Antibody design against the copper chaperone CopZ

The target is the copper chaperone CopZ from Eubacteriales: MEENQMEKVELHVEGMACGECEAHVNHAVRQLPGIKKVKSSRRKKQTVVEYDPAQVTVGQIRDAVNATGYEVK

The starting antibody Fv, with its heavy chain (HC) and light chain (LC) each numbered sequentially: VH: QVQLKQSGPGLVQPSQSLSITCTVSGFSLTSYHIHWVRQSPGKGLEWLGVILSSGSTIYNTPFTSRLSINKDNSKSQVFFKMNSLQSNDTAIYYCARWDRKYPGAFQYWGQGTLVTVSA VL: DILLTQSPVILSVSPGERVSFSCRASQSVSSFLHWYQQRTNGSPRLLIKYASTLVSGIPSRFSGSGSGTDFTLSINSVESEDIADYYCQQRFSLPLTFGAGTKLELK

The predicted pose of the binder on its target:
Amino acid sequence: MEENQMEKVELHVEGMACGECEAHVNHAVRQLPGIKKVKSSRRKKQTVVEYDPAQVTVGQIRDAVNATGYEVK
Amino acid sequence: QVQLKQSGPGLVQPSQSLSITCTVSGFSLTSYHIHWVRQSPGKGLEWLGVILSSGSTIYNTPFTSRLSINKDNSKSQVFFKMNSLQSNDTAIYYCARWDRKYPGAFQYWGQGTLVTVSA
Amino acid sequence: DILLTQSPVILSVSPGERVSFSCRASQSVSSFLHWYQQRTNGSPRLLIKYASTLVSGIPSRFSGSGSGTDFTLSINSVESEDIADYYCQQRFSLPLTFGAGTKLELK
Repeated sequence: MEENQMEKVELHVEGMACGECEAHVNHAVRQLPGIKKVKSSRRKKQTVVEYDPAQVTVGQIRDAVNATGYEVK
Repeated sequence: QVQLKQSGPGLVQPSQSLSITCTVSGFSLTSYHIHWVRQSPGKGLEWLGVILSSGSTIYNTPFTSRLSINKDNSKSQVFFKMNSLQSNDTAIYYCARWDRKYPGAFQYWGQGTLVTVSA
Repeated sequence: DILLTQSPVILSVSPGERVSFSCRASQSVSSFLHWYQQRTNGSPRLLIKYASTLVSGIPSRFSGSGSGTDFTLSINSVESEDIADYYCQQRFSLPLTFGAGTKLELK
């Protein structure tokens, strides 16, 4: 019996200076396969992602966020 | 001061490979992404891909099978290679960088490298 | 991919006139739209970032406005040095995309 496995990662993200920046990070992550949920908070400097590890890696999620120009620490 | 300086190929035969070196100064490749953009009569300005400060790459989908971007951080060089060129790949090729305060807005561009693929 | 449609293709004006350049996106890009000038034989030059923020060193006669899908670049009094092609670019989604450009020429 195979369970539906989602994993969760919290990324520390600098540079989200505006409300549109949060939506921008969320959009960039959602372009990846296997993303179930993403939530970014500029106040917490955090992006939380639920994802299918069979389809996407944490490294790819980091790359997608960094490509926006906001920095994953 | 920030500079991006590109090597200059010129005439390329069909099916051959294009290689361009972008040499940067005034900043470290470990701190900034380098993007590649070309400009052609048929398709205008076209984003090709990026090498991130980490060394990871993201390519525009039509180019994933024939584009390779690498870098040497210690030499401050980014290497752009595209295989299997055809006549519609004739374009000016640019490397570009944005300011960290304003991501996605390309403040700094190389001088461009004109690549002509013979018919 | 997000399509950016610039209009008109060519603007012909006299020095001192006000001009406006239109850029329309196929879907919302929020404020993540930039404007470039490109003179003959030159690399693109950033004019306006994030729809409306004037880049340091760019003359104050340039301005930008809009958000979402509808954006405008304006020159309030055209000078001869403004003869160039003008491009919009979005950074909301990868791939980054550019408009086809508007050519500014003097009468």

All structures and binding effects here, however plausible, are computed rather than measured.

1. Is LC F32I affinity-enhancing, affinity-reducing or neutral? It is predicted to be strongly affinity-reducing. In CDR-L1, the phenylalanine rests against target E20 and H24. The candidate cannot be placed reliably on CopZ, but a branched isoleucine probably fails to cover the same surface as a flat ring. The starting antibody remains the working design.

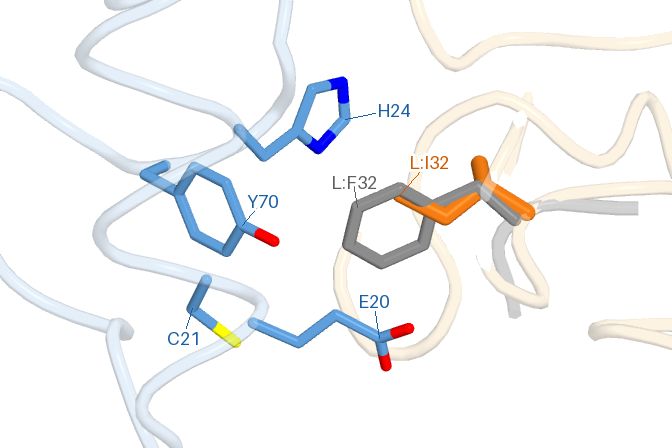
LC F32I, with the old side chain gray, the new one orange, and target E20, C21, H24 and Y70 blue. Only one of the repeated predictions is pictured each time, with dashes for its possible hydrogen bonds; a bond that most other predictions lack is treated as absent in the text.

2. What does LC S31D do to affinity? Predicted affinity falls sharply. This CDR-L1 serine hydrogen-bonds to target E20. The candidate's binding geometry is uncertain, but aspartate would replace a hydrogen-bond donor with a negative charge beside an acidic residue, so repulsion is a likely cause.

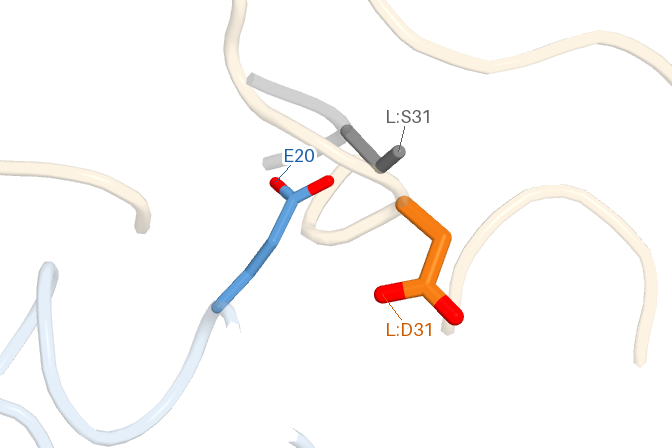
LC S31D beside target E20.

3. Should LC S93Q be considered a gain-of-binding mutation? No, a large loss is predicted. The serine, in CDR-L3, lies against target H27 and hydrogen-bonds to it. No dependable model of the new complex emerges; glutamine can also form hydrogen bonds, but may be too long to make this one.

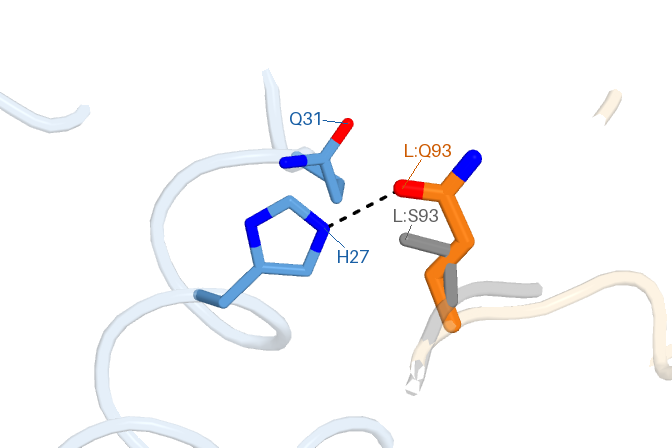
LC S93Q with target H27 and Q31.

4. How should HC L52V be classified? As strongly affinity-reducing, by prediction. The CDR-H2 leucine sits against target D63 and A67. The candidate's contacts are unresolved, though valine, being shorter and branched closer to the backbone, plausibly cannot reach across this stretch of helix.

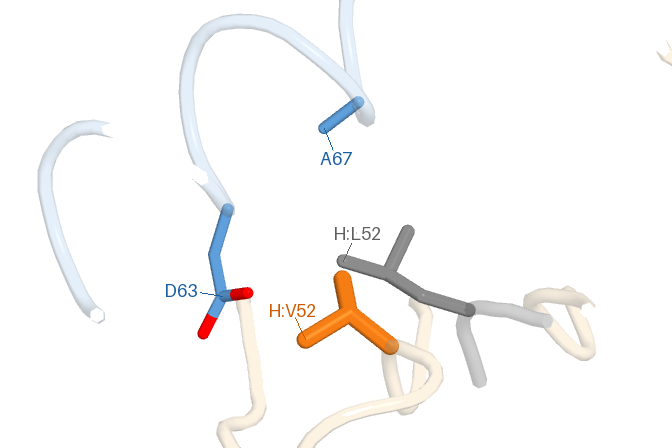
HC L52V with target D63 and A67.

5. How does HC H33V affect affinity? Computed affinity drops steeply. The CDR-H1 histidine leans on target N66 and hydrogen-bonds to its backbone. Where the candidate would sit is unclear, but valine's side chain cannot form that bond, which may account for the loss.

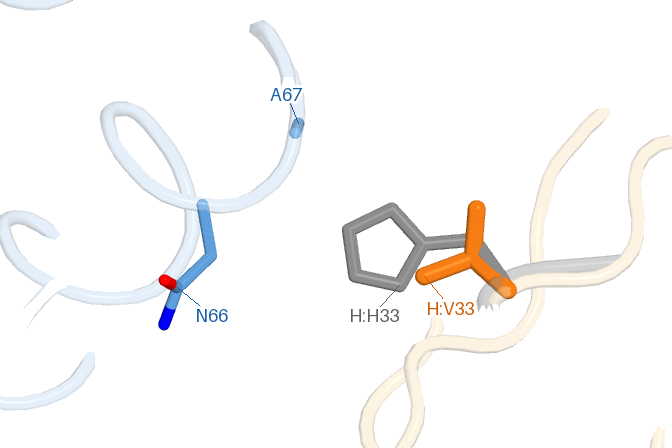
HC H33V, laid onto the earlier design's pose, with target N66 and A67.

6. Does LC S93G gain binding? No, it is predicted to lose binding. Serine's hydrogen bond to target H27 disappears, and glycine only grazes that residue. The missing hydroxyl is a likely cause, and added flexibility in CDR-L3 could contribute.

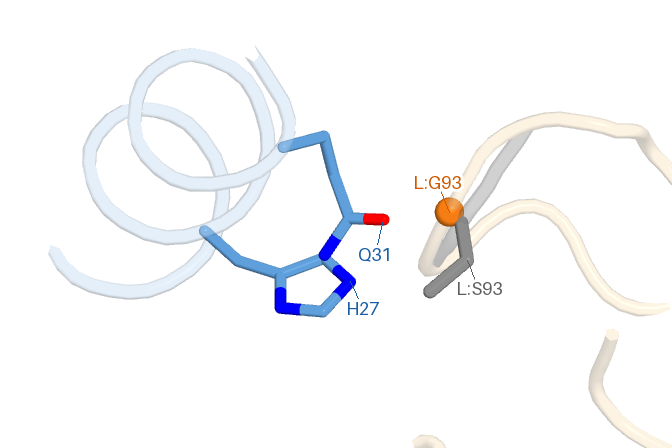
LC S93G with target H27 and Q31.

7. Does HC R100K enhance affinity, reduce it or leave it alone? It enhances predicted affinity. Arginine and lysine at this CDR-H3 position both form a salt bridge with target E71, so the contacts do not explain the gain. Lysine's more compact charged group may simply fit better beside this target loop. The mutation joins the working design.

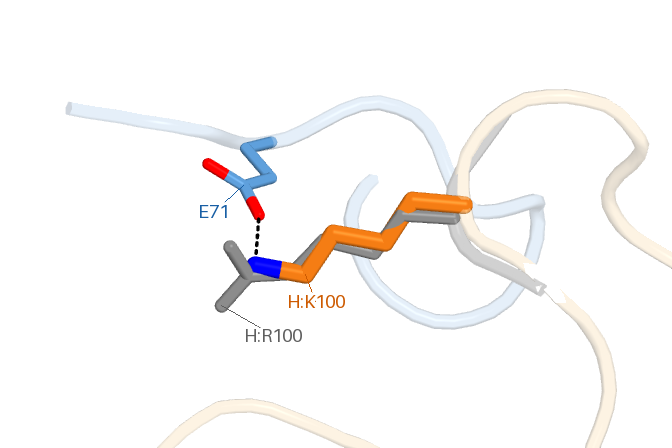
HC R100K beside target E71.

8. What is the effect of HC H33N on affinity? A large decrease is predicted. Histidine's hydrogen bond to the backbone of target N66 is lost, and asparagine makes only glancing contact with target N66 and A67. Although polar, the shorter side chain apparently misses the bond in this setting.

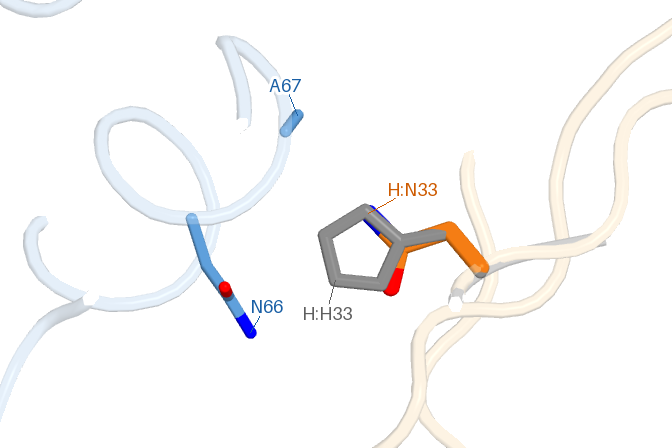
HC H33N with target N66 and A67.

9. Is LC S30F a gain-of-binding mutation? Yes, it is predicted to gain binding. Serine at this CDR-L1 position touches target E20, while phenylalanine also reaches target A23, about a helical turn away. Elsewhere, HC W98 gains contact with target A67, and LC S31 adds a backbone hydrogen bond to target E20. The ring probably buries more nonpolar surface and may help seat the loop. The working design now carries HC R100K + LC S30F.

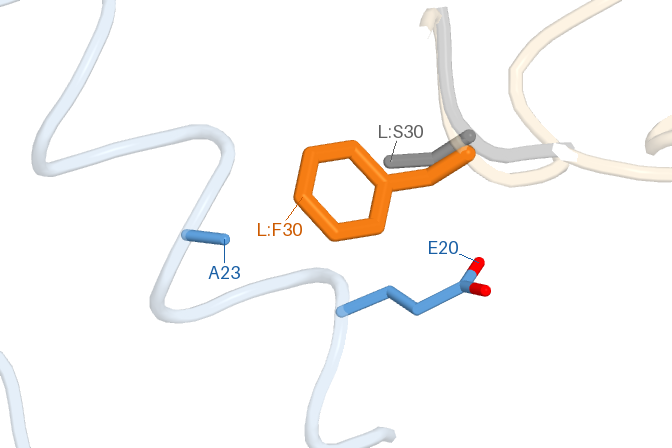
LC S30F with target E20 and A23.

10. With LC F30 in place, how should HC H33N be classified? It is predicted to be neutral. This time asparagine preserves histidine's hydrogen bond to the backbone of target N66. LC Y50 also gains a hydrogen bond to target E20, while HC P103 loses contact with target G69. The contrast with candidate 8 suggests that asparagine is tolerated when the backbone bond survives. The working design keeps histidine.

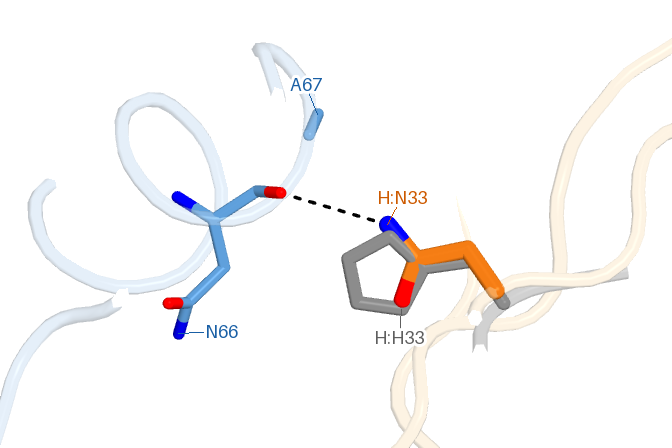
HC H33N beside target N66 and A67.

11. What happens to affinity with HC K100Y + LC F30T? It is predicted to fall greatly. The lysine, only lightly touching target E71 in this comparison, gives way to a tyrosine with no consistent partner. Threonine keeps the phenylalanine's contact with target E20 but misses target A23. HC Y102 now meets target G15, and LC R91 no longer rests against target H24. Either the lost charge or the lost CDR-L1 ring could be responsible.

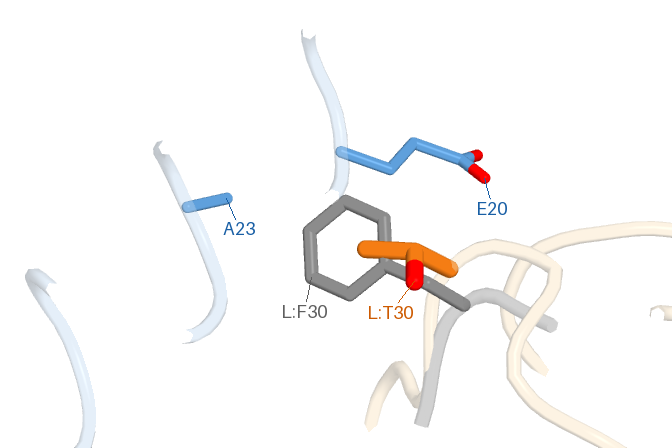
LC F30T with target E20 and A23.

12. Should LC A51V + LC R91H count as a gain of binding? Yes, modelled binding improves. Neither alanine nor valine at LC 51, in CDR-L2, contacts the target consistently. In CDR-L3, histidine retains arginine's packing and backbone hydrogen bond with target H24, but gives up the bond to the backbone of target T68. HC W98 also loses contact with target A67 and T68. These losses do not explain the improvement, and neither mutation can be credited alone. Both enter the working design.

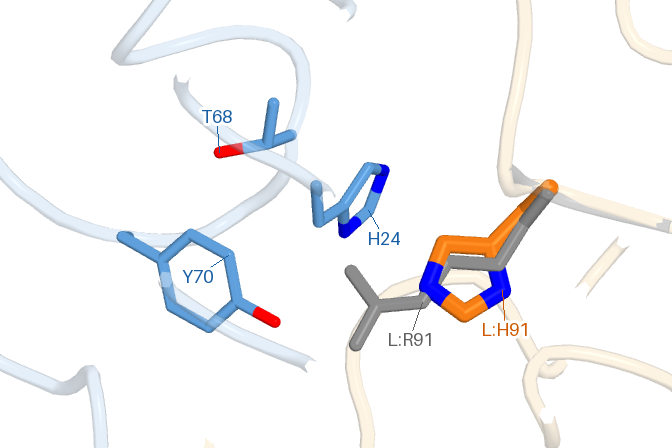
LC R91H with target H24, T68 and Y70.

13. Is HC L52A + LC L94N enhancing, reducing or neutral? It greatly reduces predicted affinity. Alanine loses leucine's hold on target D63 and A67. In CDR-L3, asparagine keeps the backbone hydrogen bond to target Q31, though LC F92 loses its own to target H24. Shortening HC L52 is a reasonable suspect given candidate 4, but the two effects are not separated.

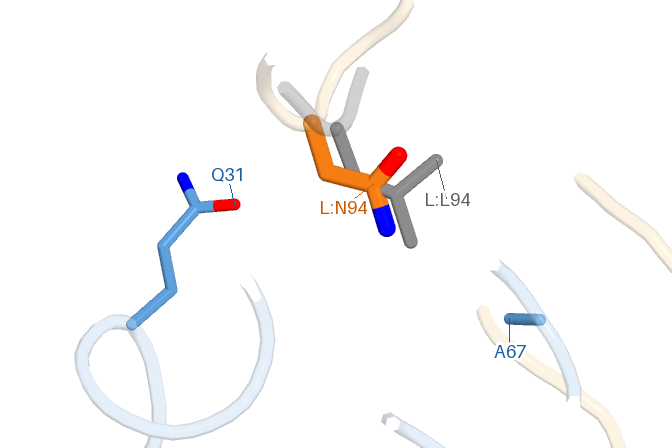
LC L94N with target Q31 and A67.

14. How does LC L94I change affinity? No discernible effect is predicted. Like leucine, isoleucine bonds to target Q31 through its backbone, which probably makes the swap easy to accommodate. LC F92 again loses its backbone hydrogen bond to target H24, here without evident cost. The working design retains leucine.

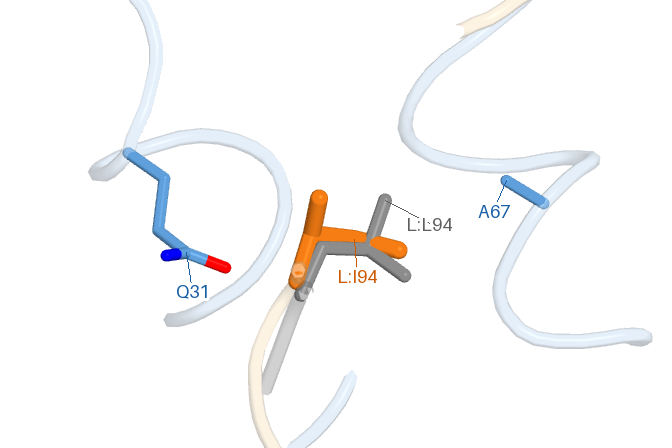
LC L94I with target Q31 and A67.

15. Does LC S93Y bring a gain in binding? No, binding is expected to weaken. Tyrosine still lies against target H27 but lacks the hydrogen bonds that serine now makes to target H27 and Q31. Contact with target A23 passes from LC F30 to LC F92, and LC H91 loses its packing against target H24. Together with glutamine and glycine, this suggests that the site favors a hydroxyl close to the backbone.

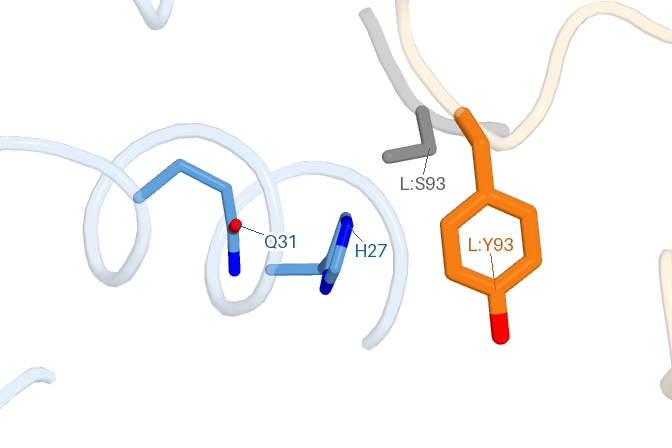
LC S93Y with target H27 and Q31.

16. How is HC L52F + LC F32N best classified? As affinity-reducing, by prediction. The new phenylalanine keeps leucine's contacts with target D63 and A67 and adds target N66. The asparagine, however, only brushes target H24, where the old ring covered both target E20 and H24. The hydrogen bonds from HC H33 to target N66 and HC S56 to target D63 vanish, as does the salt bridge from HC K100 to target E71. Either mutation might be shifting the interface.

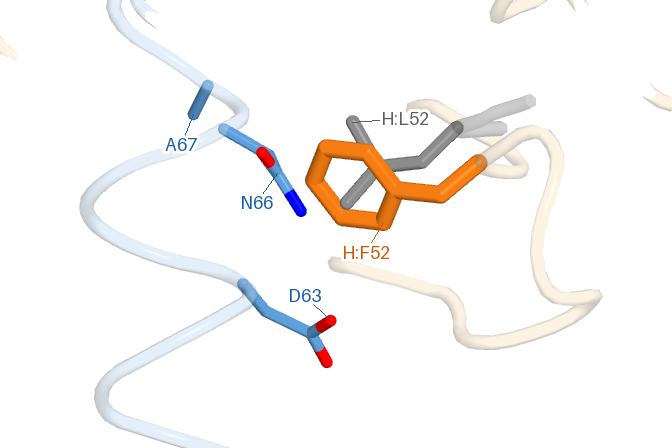
HC L52F with target D63, N66 and A67.

17. What effect does LC H91Q + LC F92H have on affinity? Computed affinity decreases sharply. Glutamine keeps the contacts with target H24 and restores the bond to the backbone of target T68. Next door in CDR-L3, the new histidine retains the backbone bond to target H24 and contact with target H27, but loses phenylalanine's packing against the former. HC H33 and HC K100 settle against target N66 and E71, respectively. Meanwhile, LC F30 leaves target A23, and LC S93 loses its packing with target H27 and its bond to target Q31. A looser LC fit may outweigh the gains, though neither mutation is tested alone.

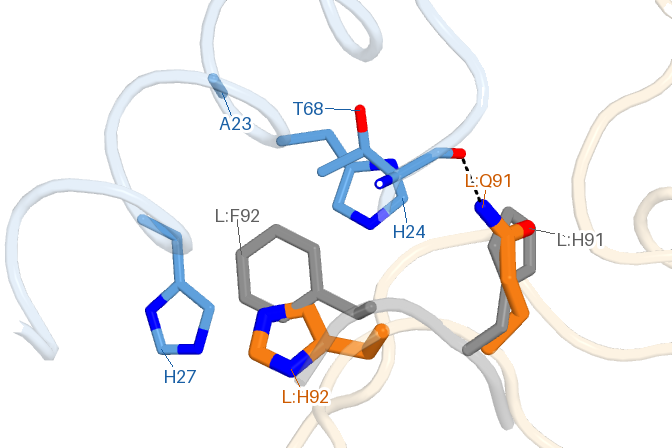
LC H91Q + LC F92H with target A23, H24, H27 and T68.

The best design overall is candidate 12, which carries HC R100K + LC S30F + LC A51V + LC R91H and is predicted to bind far better than the starting antibody, with a confidently modelled interface.

Its sequence is: VH: QVQLKQSGPGLVQPSQSLSITCTVSGFSLTSYHIHWVRQSPGKGLEWLGVILSSGSTIYNTPFTSRLSINKDNSKSQVFFKMNSLQSNDTAIYYCARWDKKYPGAFQYWGQGTLVTVSA VL: DILLTQSPVILSVSPGERVSFSCRASQSVFSFLHWYQQRTNGSPRLLIKYVSTLVSGIPSRFSGSGSGTDFTLSINSVESEDIADYYCQQHFSLPLTFGAGTKLELK

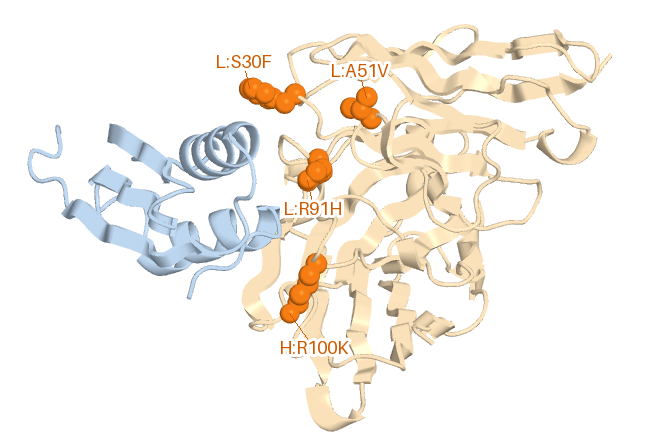
The whole final complex, with the target pale blue, the binder pale orange and the side chains that differ from the start as orange spheres.

What does CopZ want from a binder? Along the helical face running from target E20 to Q31, the predictions favor aromatic rings interspersed with small hydrogen-bonding residues. LC F30, F32 and F92 together cover target E20, A23, H24 and H27, while LC S31 bonds to target E20 and LC S93 to target H27 and Q31. LC H91 engages target H24, though its benefit is seen only alongside LC V51. LC 94 bonds through its backbone and accepts leucine or isoleucine.

Across target D63 to E71, the predictions favor a side chain at HC 33 that bonds to the backbone of target N66, with histidine more dependable than asparagine. They also favor leucine at HC 52 against target D63 and A67, and lysine at HC 100 opposite target E71. HC S56 and P103 contact target D63 and G69, respectively, but are never varied.

The changes to avoid, for predicted affinity, are a negative charge at LC 31, removal of the ring at LC 32, a larger or smaller residue in place of LC S93, a shorter side chain at HC 52, and any residue at HC 33 that cannot keep the bond to the target's backbone.